# Side-chain replacements in a minibinder against Nitrincola TolC

The target is the outer membrane protein TolC from Nitrincola, or possibly one domain of it.

Target sequence: MDDTQRAVTESTRTLLRTLQTSVQSVKAREQSILSRETALRATEEGFNVGTRNVVDVLQAEQALFEARLAYSNARIDHVNTLFRFKQTLGTLSPEDVTALDNWLLERD

Starting minibinder: PKFSKRTIKVIKRRLKRALRKLENSDEADDPYTQLLMDMAREAIEEVEENPDGDVDAENVIPVVLALDFL

The predicted pose of the binder on its target:
Amino acid sequence: MDDTQRAVTESTRTLLRTLQTSVQSVKAREQSILSRETALRATEEGFNVGTRNVVDVLQAEQALFEARLAYSNARIDHVNTLFRFKQTLGTLSPEDVTALDNWLLERD
Amino acid sequence: PKFSKRTIKVIKRRLKRALRKLENSDEADDPYTQLLMDMAREAIEEVEENPDGDVDAENVIPVVLALDFL
């Protein structure tokens, strides 16, 4: 394996792991939105009964906005990583095919 | 390149499951979801048109991996 082929193989492995991590990030950001929505509702109830003030509600609303932004950014990052991985596969070697074959079967 | 027959079966099963999940999603009209659905449909077509496993990897492998966790 020459240095060029070794570099392509290593880039493919890195992008493969990044792609999987980006999928996990999208799911985690979606769950963060759900958690922030629940927290906002709880904080609103505390405000209504006098255990929380308006600053608490505004802070919970800001946290929900930030979670939604992070979700949108994670989805964009996932698409970008997908296209980078697709570009790398245009130079796929037989060794890379074997590695991808094993990777896919392990996850089944 | 040519993948094993077992791998092609796994890829096809996962792509079809993921496509069905995306189509039934509350976000099905979202541009991100639409892009993934289109890519999944193209990947399924590629796999079904090449049952011997000799598929265009750049149009199949990123898609199945991108959808694997969803």

All structures here are computed, and each change in binding reflects how a structure prediction model judges the variant's interface, not a measurement.

## The binder's third and first helices

Predicted affinity for the target after the first step, E58Q, is essentially unchanged. In the binder's helix 3, glutamate rests against target K86 and hydrogen-bonds to it through its own backbone. Glutamine bonds to the backbone of K86 and also reaches target L89 and G90, so the negative charge appears dispensable. The starting design remains the baseline, the best design so far, on which each step builds.

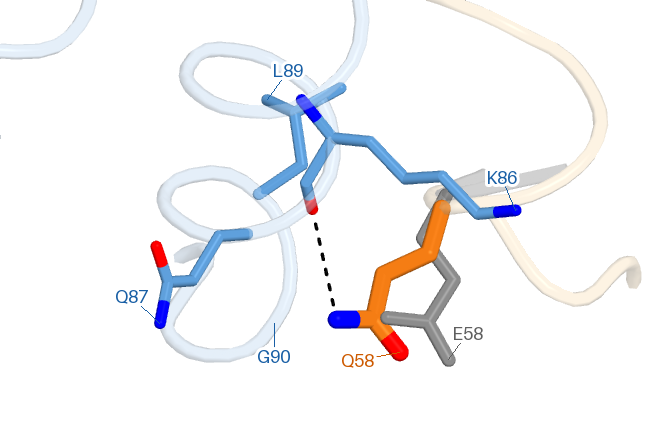
E58Q beside target K86, L89 and G90, with the old side chain gray, the new one orange and target residues blue. The close-ups each come from a single predicted structure, whose polar contacts are dashed; only those that persist from model to model count as bonds in the text.

With A66L in place, predicted binding falls. The original alanine, also in helix 3, touches target L82, whereas the leucine variant cannot be placed reliably on the target. Leucine may be too large for the space, and alanine stays.

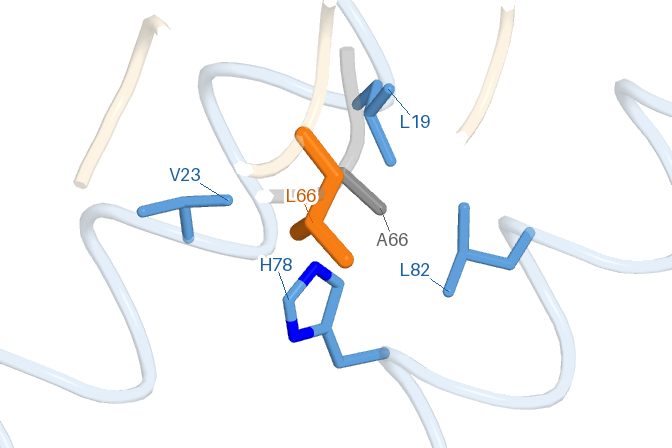
A66L with target L19, V23, H78 and L82.

Per the model, V10L/R14Y probably does not alter affinity. In helix 1, V10 lies against target D108, while R14 forms a salt bridge with D108 and a hydrogen bond to the backbone of target R107, despite their like charges. The variant's position on the target is uncertain, so the level result is weak evidence that these contacts can be spared. Neither replacement is kept.

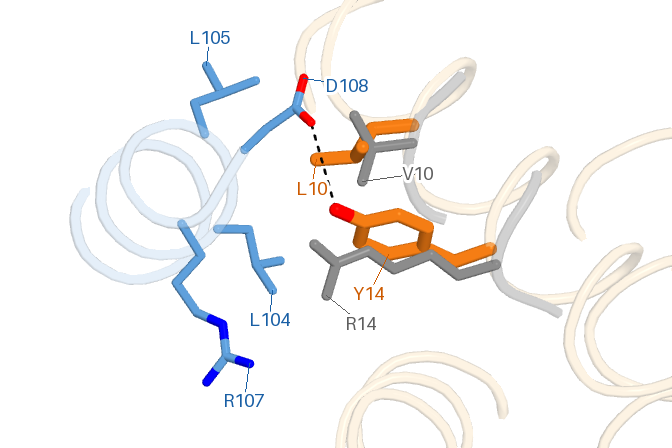
V10L/R14Y with target L104, L105, R107 and D108.

Modelled affinity improves after A66T. Where alanine touches target L82, threonine lies against target H78 and hydrogen-bonds to it. Elsewhere, binder S4 gains a backbone hydrogen bond to target D101, and binder L65 loses contact with target L104. Threonine adds a hydroxyl with little bulk, which plausibly suits a confined site beside a histidine. A66T enters the baseline.

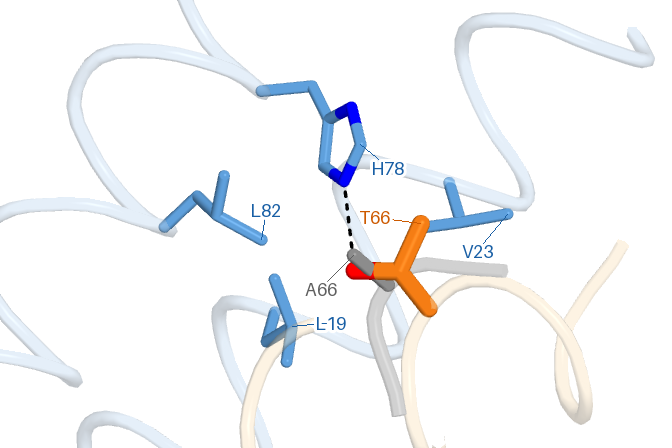
A66T with target L19, V23, H78 and L82.

With D68I in place, predicted binding rises. This helix 3 position exchanges a salt bridge with target R107 for contact with target W103, and binder L65 now reaches target L19. Covering the tryptophan ring with a nonpolar side chain seems worth more than the ion pair, which must compete with water. D68I is carried forward.

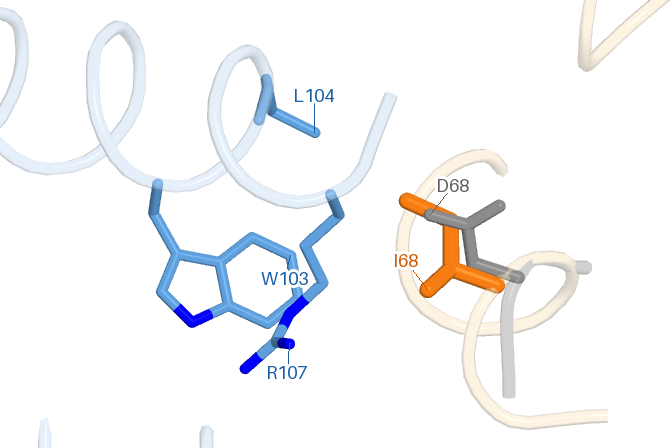
D68I with target W103, L104 and R107.

## The N-terminal loop and the helical faces

According to the model, F3Y probably lowers affinity sharply. Phenylalanine in the binder's N-terminal loop touches target V97 and D101, but tyrosine retains only D101. The hydrogen bonds from binder S4 to D101 also disappear, as does the contact of binder T7 with target L104. The added hydroxyl may fit poorly here and displace the neighboring segment. F3 is retained.

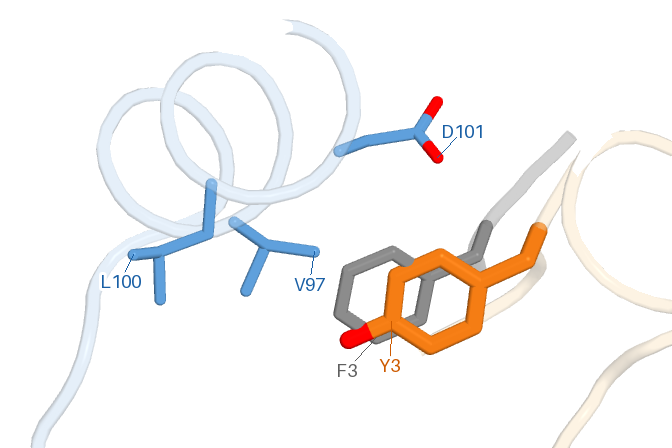
F3Y with target V97, L100 and D101.

Computed affinity after L65F is about the same. Leucine in helix 3 meets target L19, F85 and W103; phenylalanine keeps W103 but exchanges the others for L16, L100 and L104. This nonpolar surface seems to accommodate the ring by redistributing contacts, without net benefit, and the baseline stands.

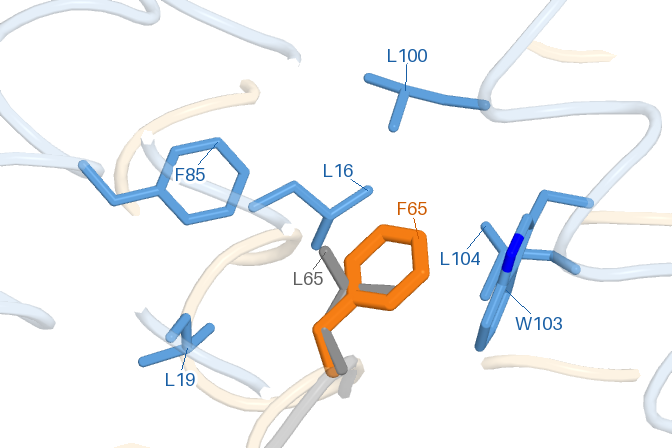
L65F with target L16, L19, F85, L100, W103 and L104.

With L35Y in place, expected binding drops. Both side chains touch target V79 from helix 2, so the local contact does not explain the decline. Farther away, hydrogen bonds are lost between binder E27 and target Y71 and between binder E58 and target K86, which may reflect a shift of the binder. The replacement is discarded.

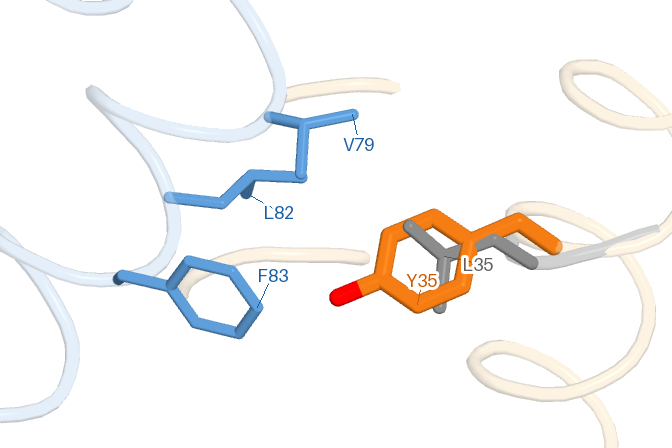
L35Y with target V79, L82 and F83.

The model indicates that Y32R probably reduces affinity greatly. This helix 2 tyrosine lies against target R75, H78 and V79 and hydrogen-bonds to H78. With arginine, no dependable arrangement of the complex emerges. Losing the ring's broad surface is a likely cause, perhaps compounded by a positive charge near R75. Y32 stays.

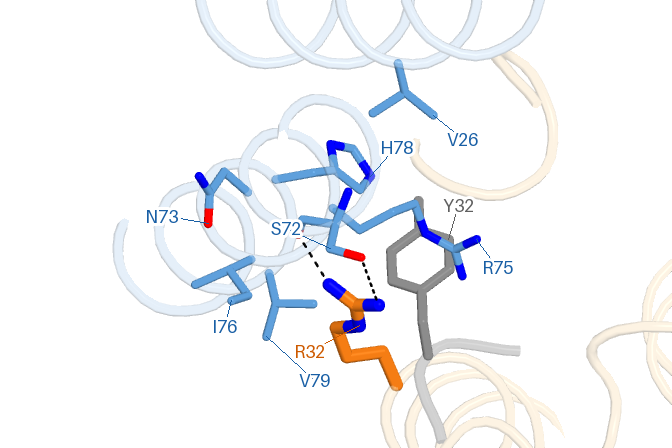
Y32R with target V26, R75, H78 and V79.

Predicted affinity after T7W is reduced. Tryptophan in helix 1 preserves threonine's contacts with target D101, L104 and L105 but not its hydrogen bond to D101. Binder R14 gains a salt bridge with target D108, while binder I11 loses target L104. The large ring may crowd this face of the helix, and it is not adopted.

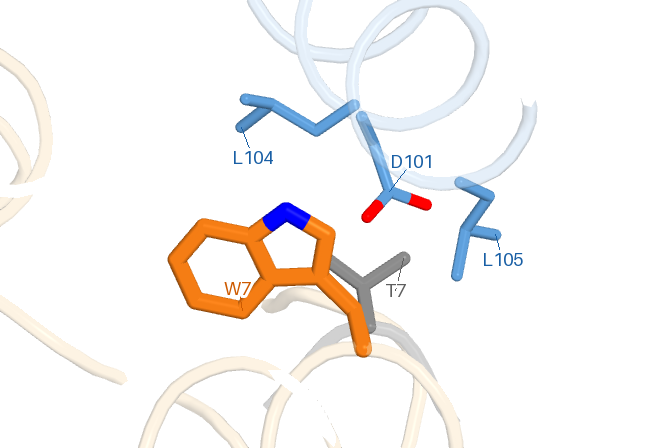
T7W with target D101, L104 and L105.

## Helix 2, helix 3 and the chain ends

With Y32D/L70A in place, modelled binding falls steeply. The pair removes both the tyrosine beside target H78 and the terminal leucine, which touches target V23 and bonds through its backbone to target K27. The resulting complex is uncertain. The outcome is consistent with a need for Y32, even when its substitute could attract target R75, but L70A may contribute. Neither is kept.

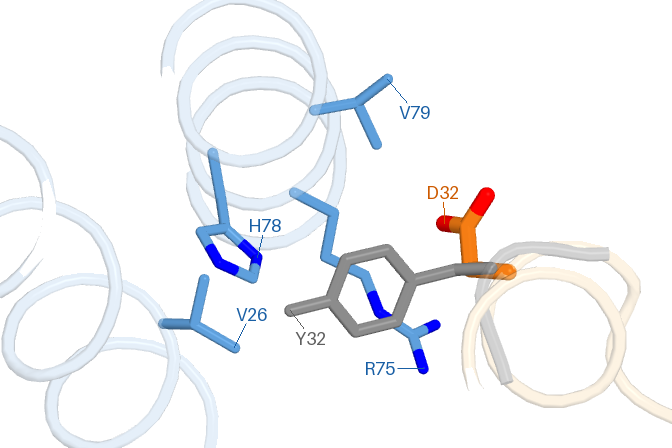
Y32D, with the variant laid onto the earlier design's pose, near target V26, R75, H78 and V79.

Per the model, E58W/L70I probably weakens binding severely. The baseline residues engage target K86 at position 58 and target V23 and K27 at position 70, and the model cannot settle where the variant sits. Since glutamine is tolerated at 58, lost charge alone is an unlikely cause. Tryptophan's bulk and the altered terminus cannot be separated, and both are dropped.

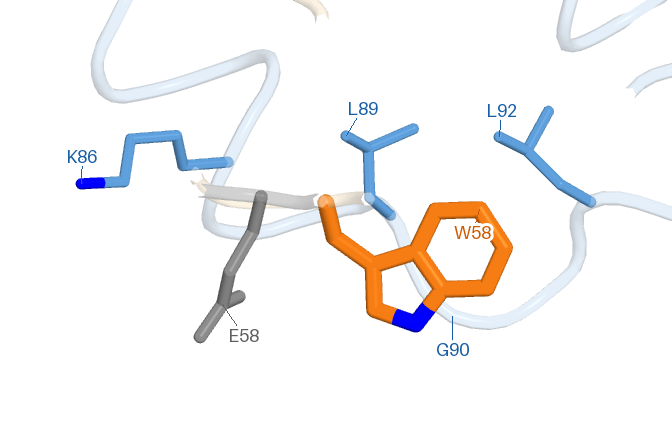
E58W with target K86, L89, G90 and L92.

Expected affinity after S4N is little changed. Serine in the N-terminal loop hydrogen-bonds to target D101 through both backbone and side chain, whereas asparagine keeps only the backbone bond. The serine hydroxyl therefore seems to contribute little, though S4 remains in the baseline.

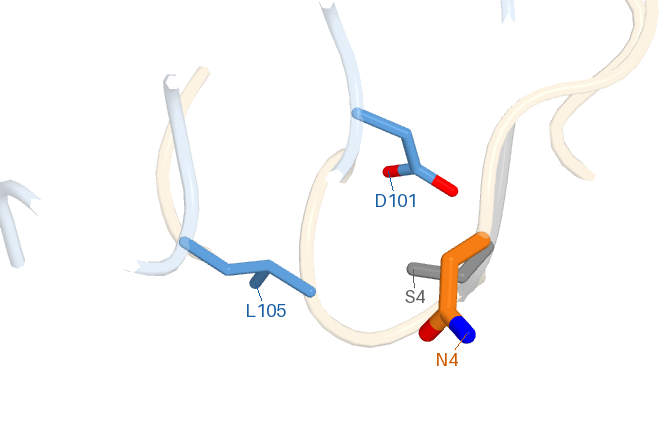
S4N with target D101 and L105.

With T66I in place, predicted binding declines sharply. Isoleucine shares threonine's branching but is larger and cannot hydrogen-bond to target H78, and the variant has no reliable placement. Together with A66L, this suggests that the site disfavors large aliphatic side chains and that branching alone does not account for threonine's advantage. T66 stays.

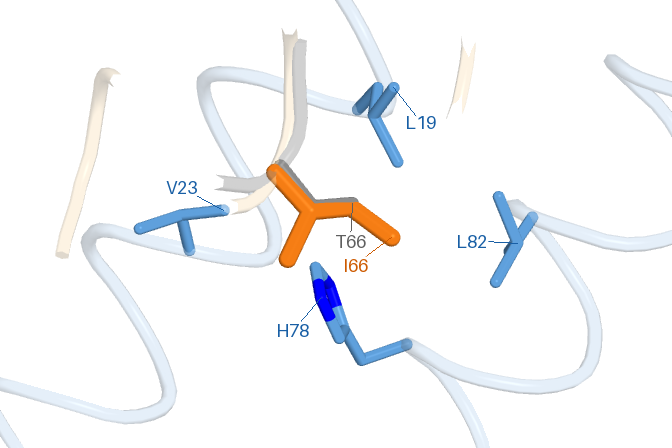
T66I with target L19, V23, H78 and L82.

## The nonpolar surfaces and their charged edges

In the model, L65I probably boosts affinity. Isoleucine retains leucine's contacts with target L19, F85 and W103 and adds L16. Binder I61 gains target F85 and L100, and binder T66 gains V23, although binder F69 loses L16 and L19 and binder L70 its bond to K27. As the two side chains are isomers, the benefit presumably comes from shape, which may let helix 3 seat better. L65I joins the baseline.

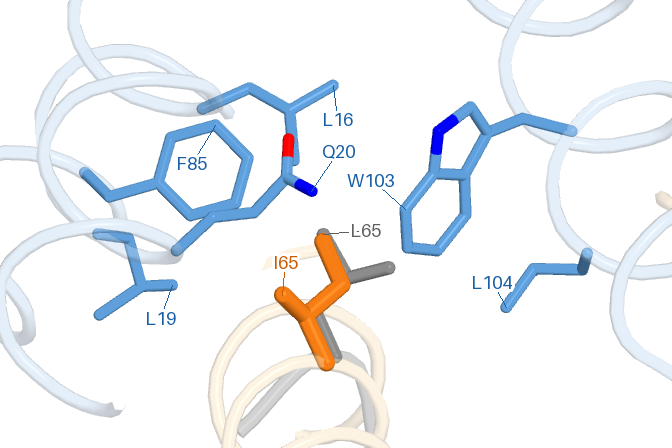
L65I with target L16, L19, Q20, F85, W103 and L104.

Computed affinity decreases after F3L. Like tyrosine, leucine keeps the contact with target D101 and loses V97, and binder I11 also parts from target L104. A new salt bridge from binder R14 to target D108 does not appear to compensate. Nonpolar character alone seems insufficient here, and phenylalanine remains.

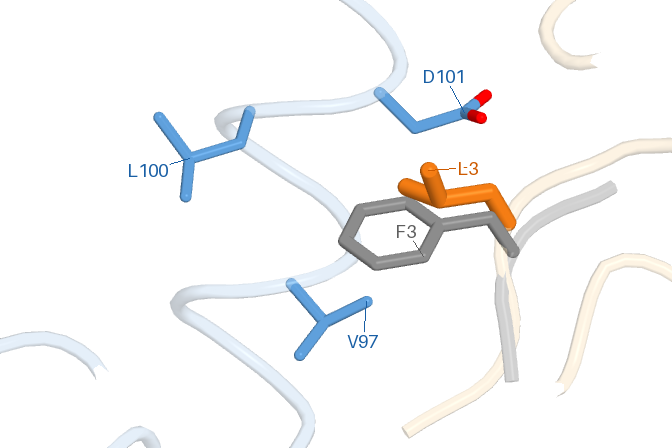
F3L with target V97, L100 and D101.

With T7A/M39E in place, predicted binding increases. Alanine gives up threonine's contacts with target D101 and L105, including the hydrogen bond, and touches only L104. In helix 2, glutamate exchanges methionine's contact with target L82 for a salt bridge with target K86. Binder R6 gains a salt bridge with target D108, while binder N59 loses its hydrogen bond to K86. Charge pairing or a closer approach of helix 1 could explain the gain, but neither replacement is tested alone. Both are carried forward.

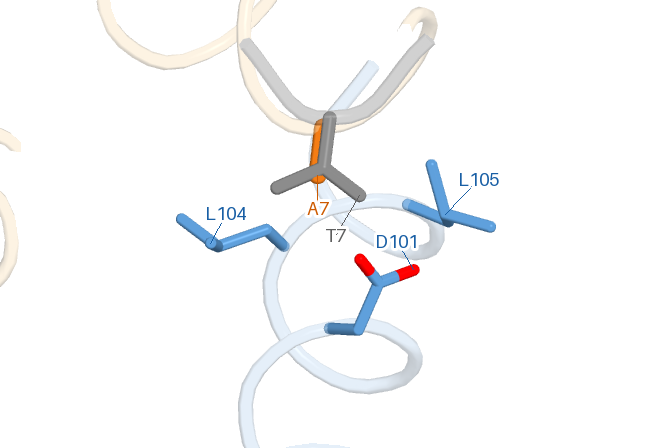
T7A with target D101, L104 and L105.

By the model's estimate, L35F probably leaves affinity where it is. Leucine by now only grazes target V79, L82 and F83, and phenylalanine makes fuller contact with them. However, binder E27 loses its hydrogen bond to target Y71, as it does with L35Y, and binder P62 loses target L82. These losses may offset the added contact, and L35 is retained.

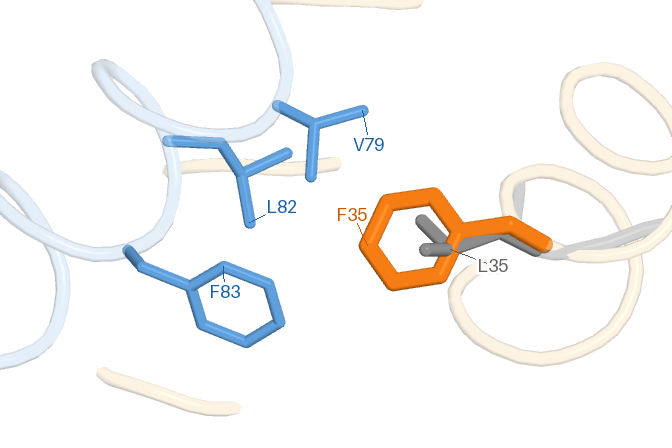
L35F with target V79, L82 and F83.

## The interface as a whole

The best design carries T7A/M39E/L65I/A66T/D68I. It is predicted to bind far better than the starting design, and its interface is modelled with confidence.

Final minibinder: PKFSKRAIKVIKRRLKRALRKLENSDEADDPYTQLLMDEAREAIEEVEENPDGDVDAENVIPVVITLIFL

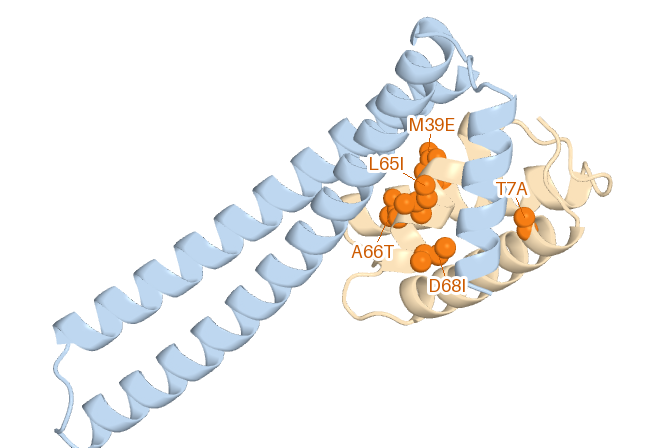
The final complex, with the target pale blue, the binder pale orange and the side chains that differ from the start as orange spheres.

The predictions favor a nonpolar face on helix 3, where binder I61, P62, I65, I68 and F69 together cover target L16, L19, V23, L82, F85, L89, L100 and W103. Isoleucine is preferred to leucine at 65 and to aspartate at 68. Position 66 favors a small side chain able to hydrogen-bond to target H78, with threonine the best of those tried.

On either side of this face, the model favors binder Y32 against target R75, H78 and V79, and binder F3 against target V97. Binder E27 and D30 pair with target R75, and binder R6 and R13 with target D108, although these residues are never varied. Alanine at 7 and a glutamate at 39 facing target K86 are favored as a pair, while positions 4 and 58 tolerate a modest polar substitute.

The predictions argue against leucine or isoleucine at 66, tyrosine or leucine at 3, a charged residue at 32, tryptophan at 7 and tyrosine at 35. Changes to L70 warrant caution, though they occur only alongside other replacements. Added bulk brings no predicted gain anywhere it takes the form of an aromatic ring, and the model instead favors compact side chains matched to the target's shape and polarity.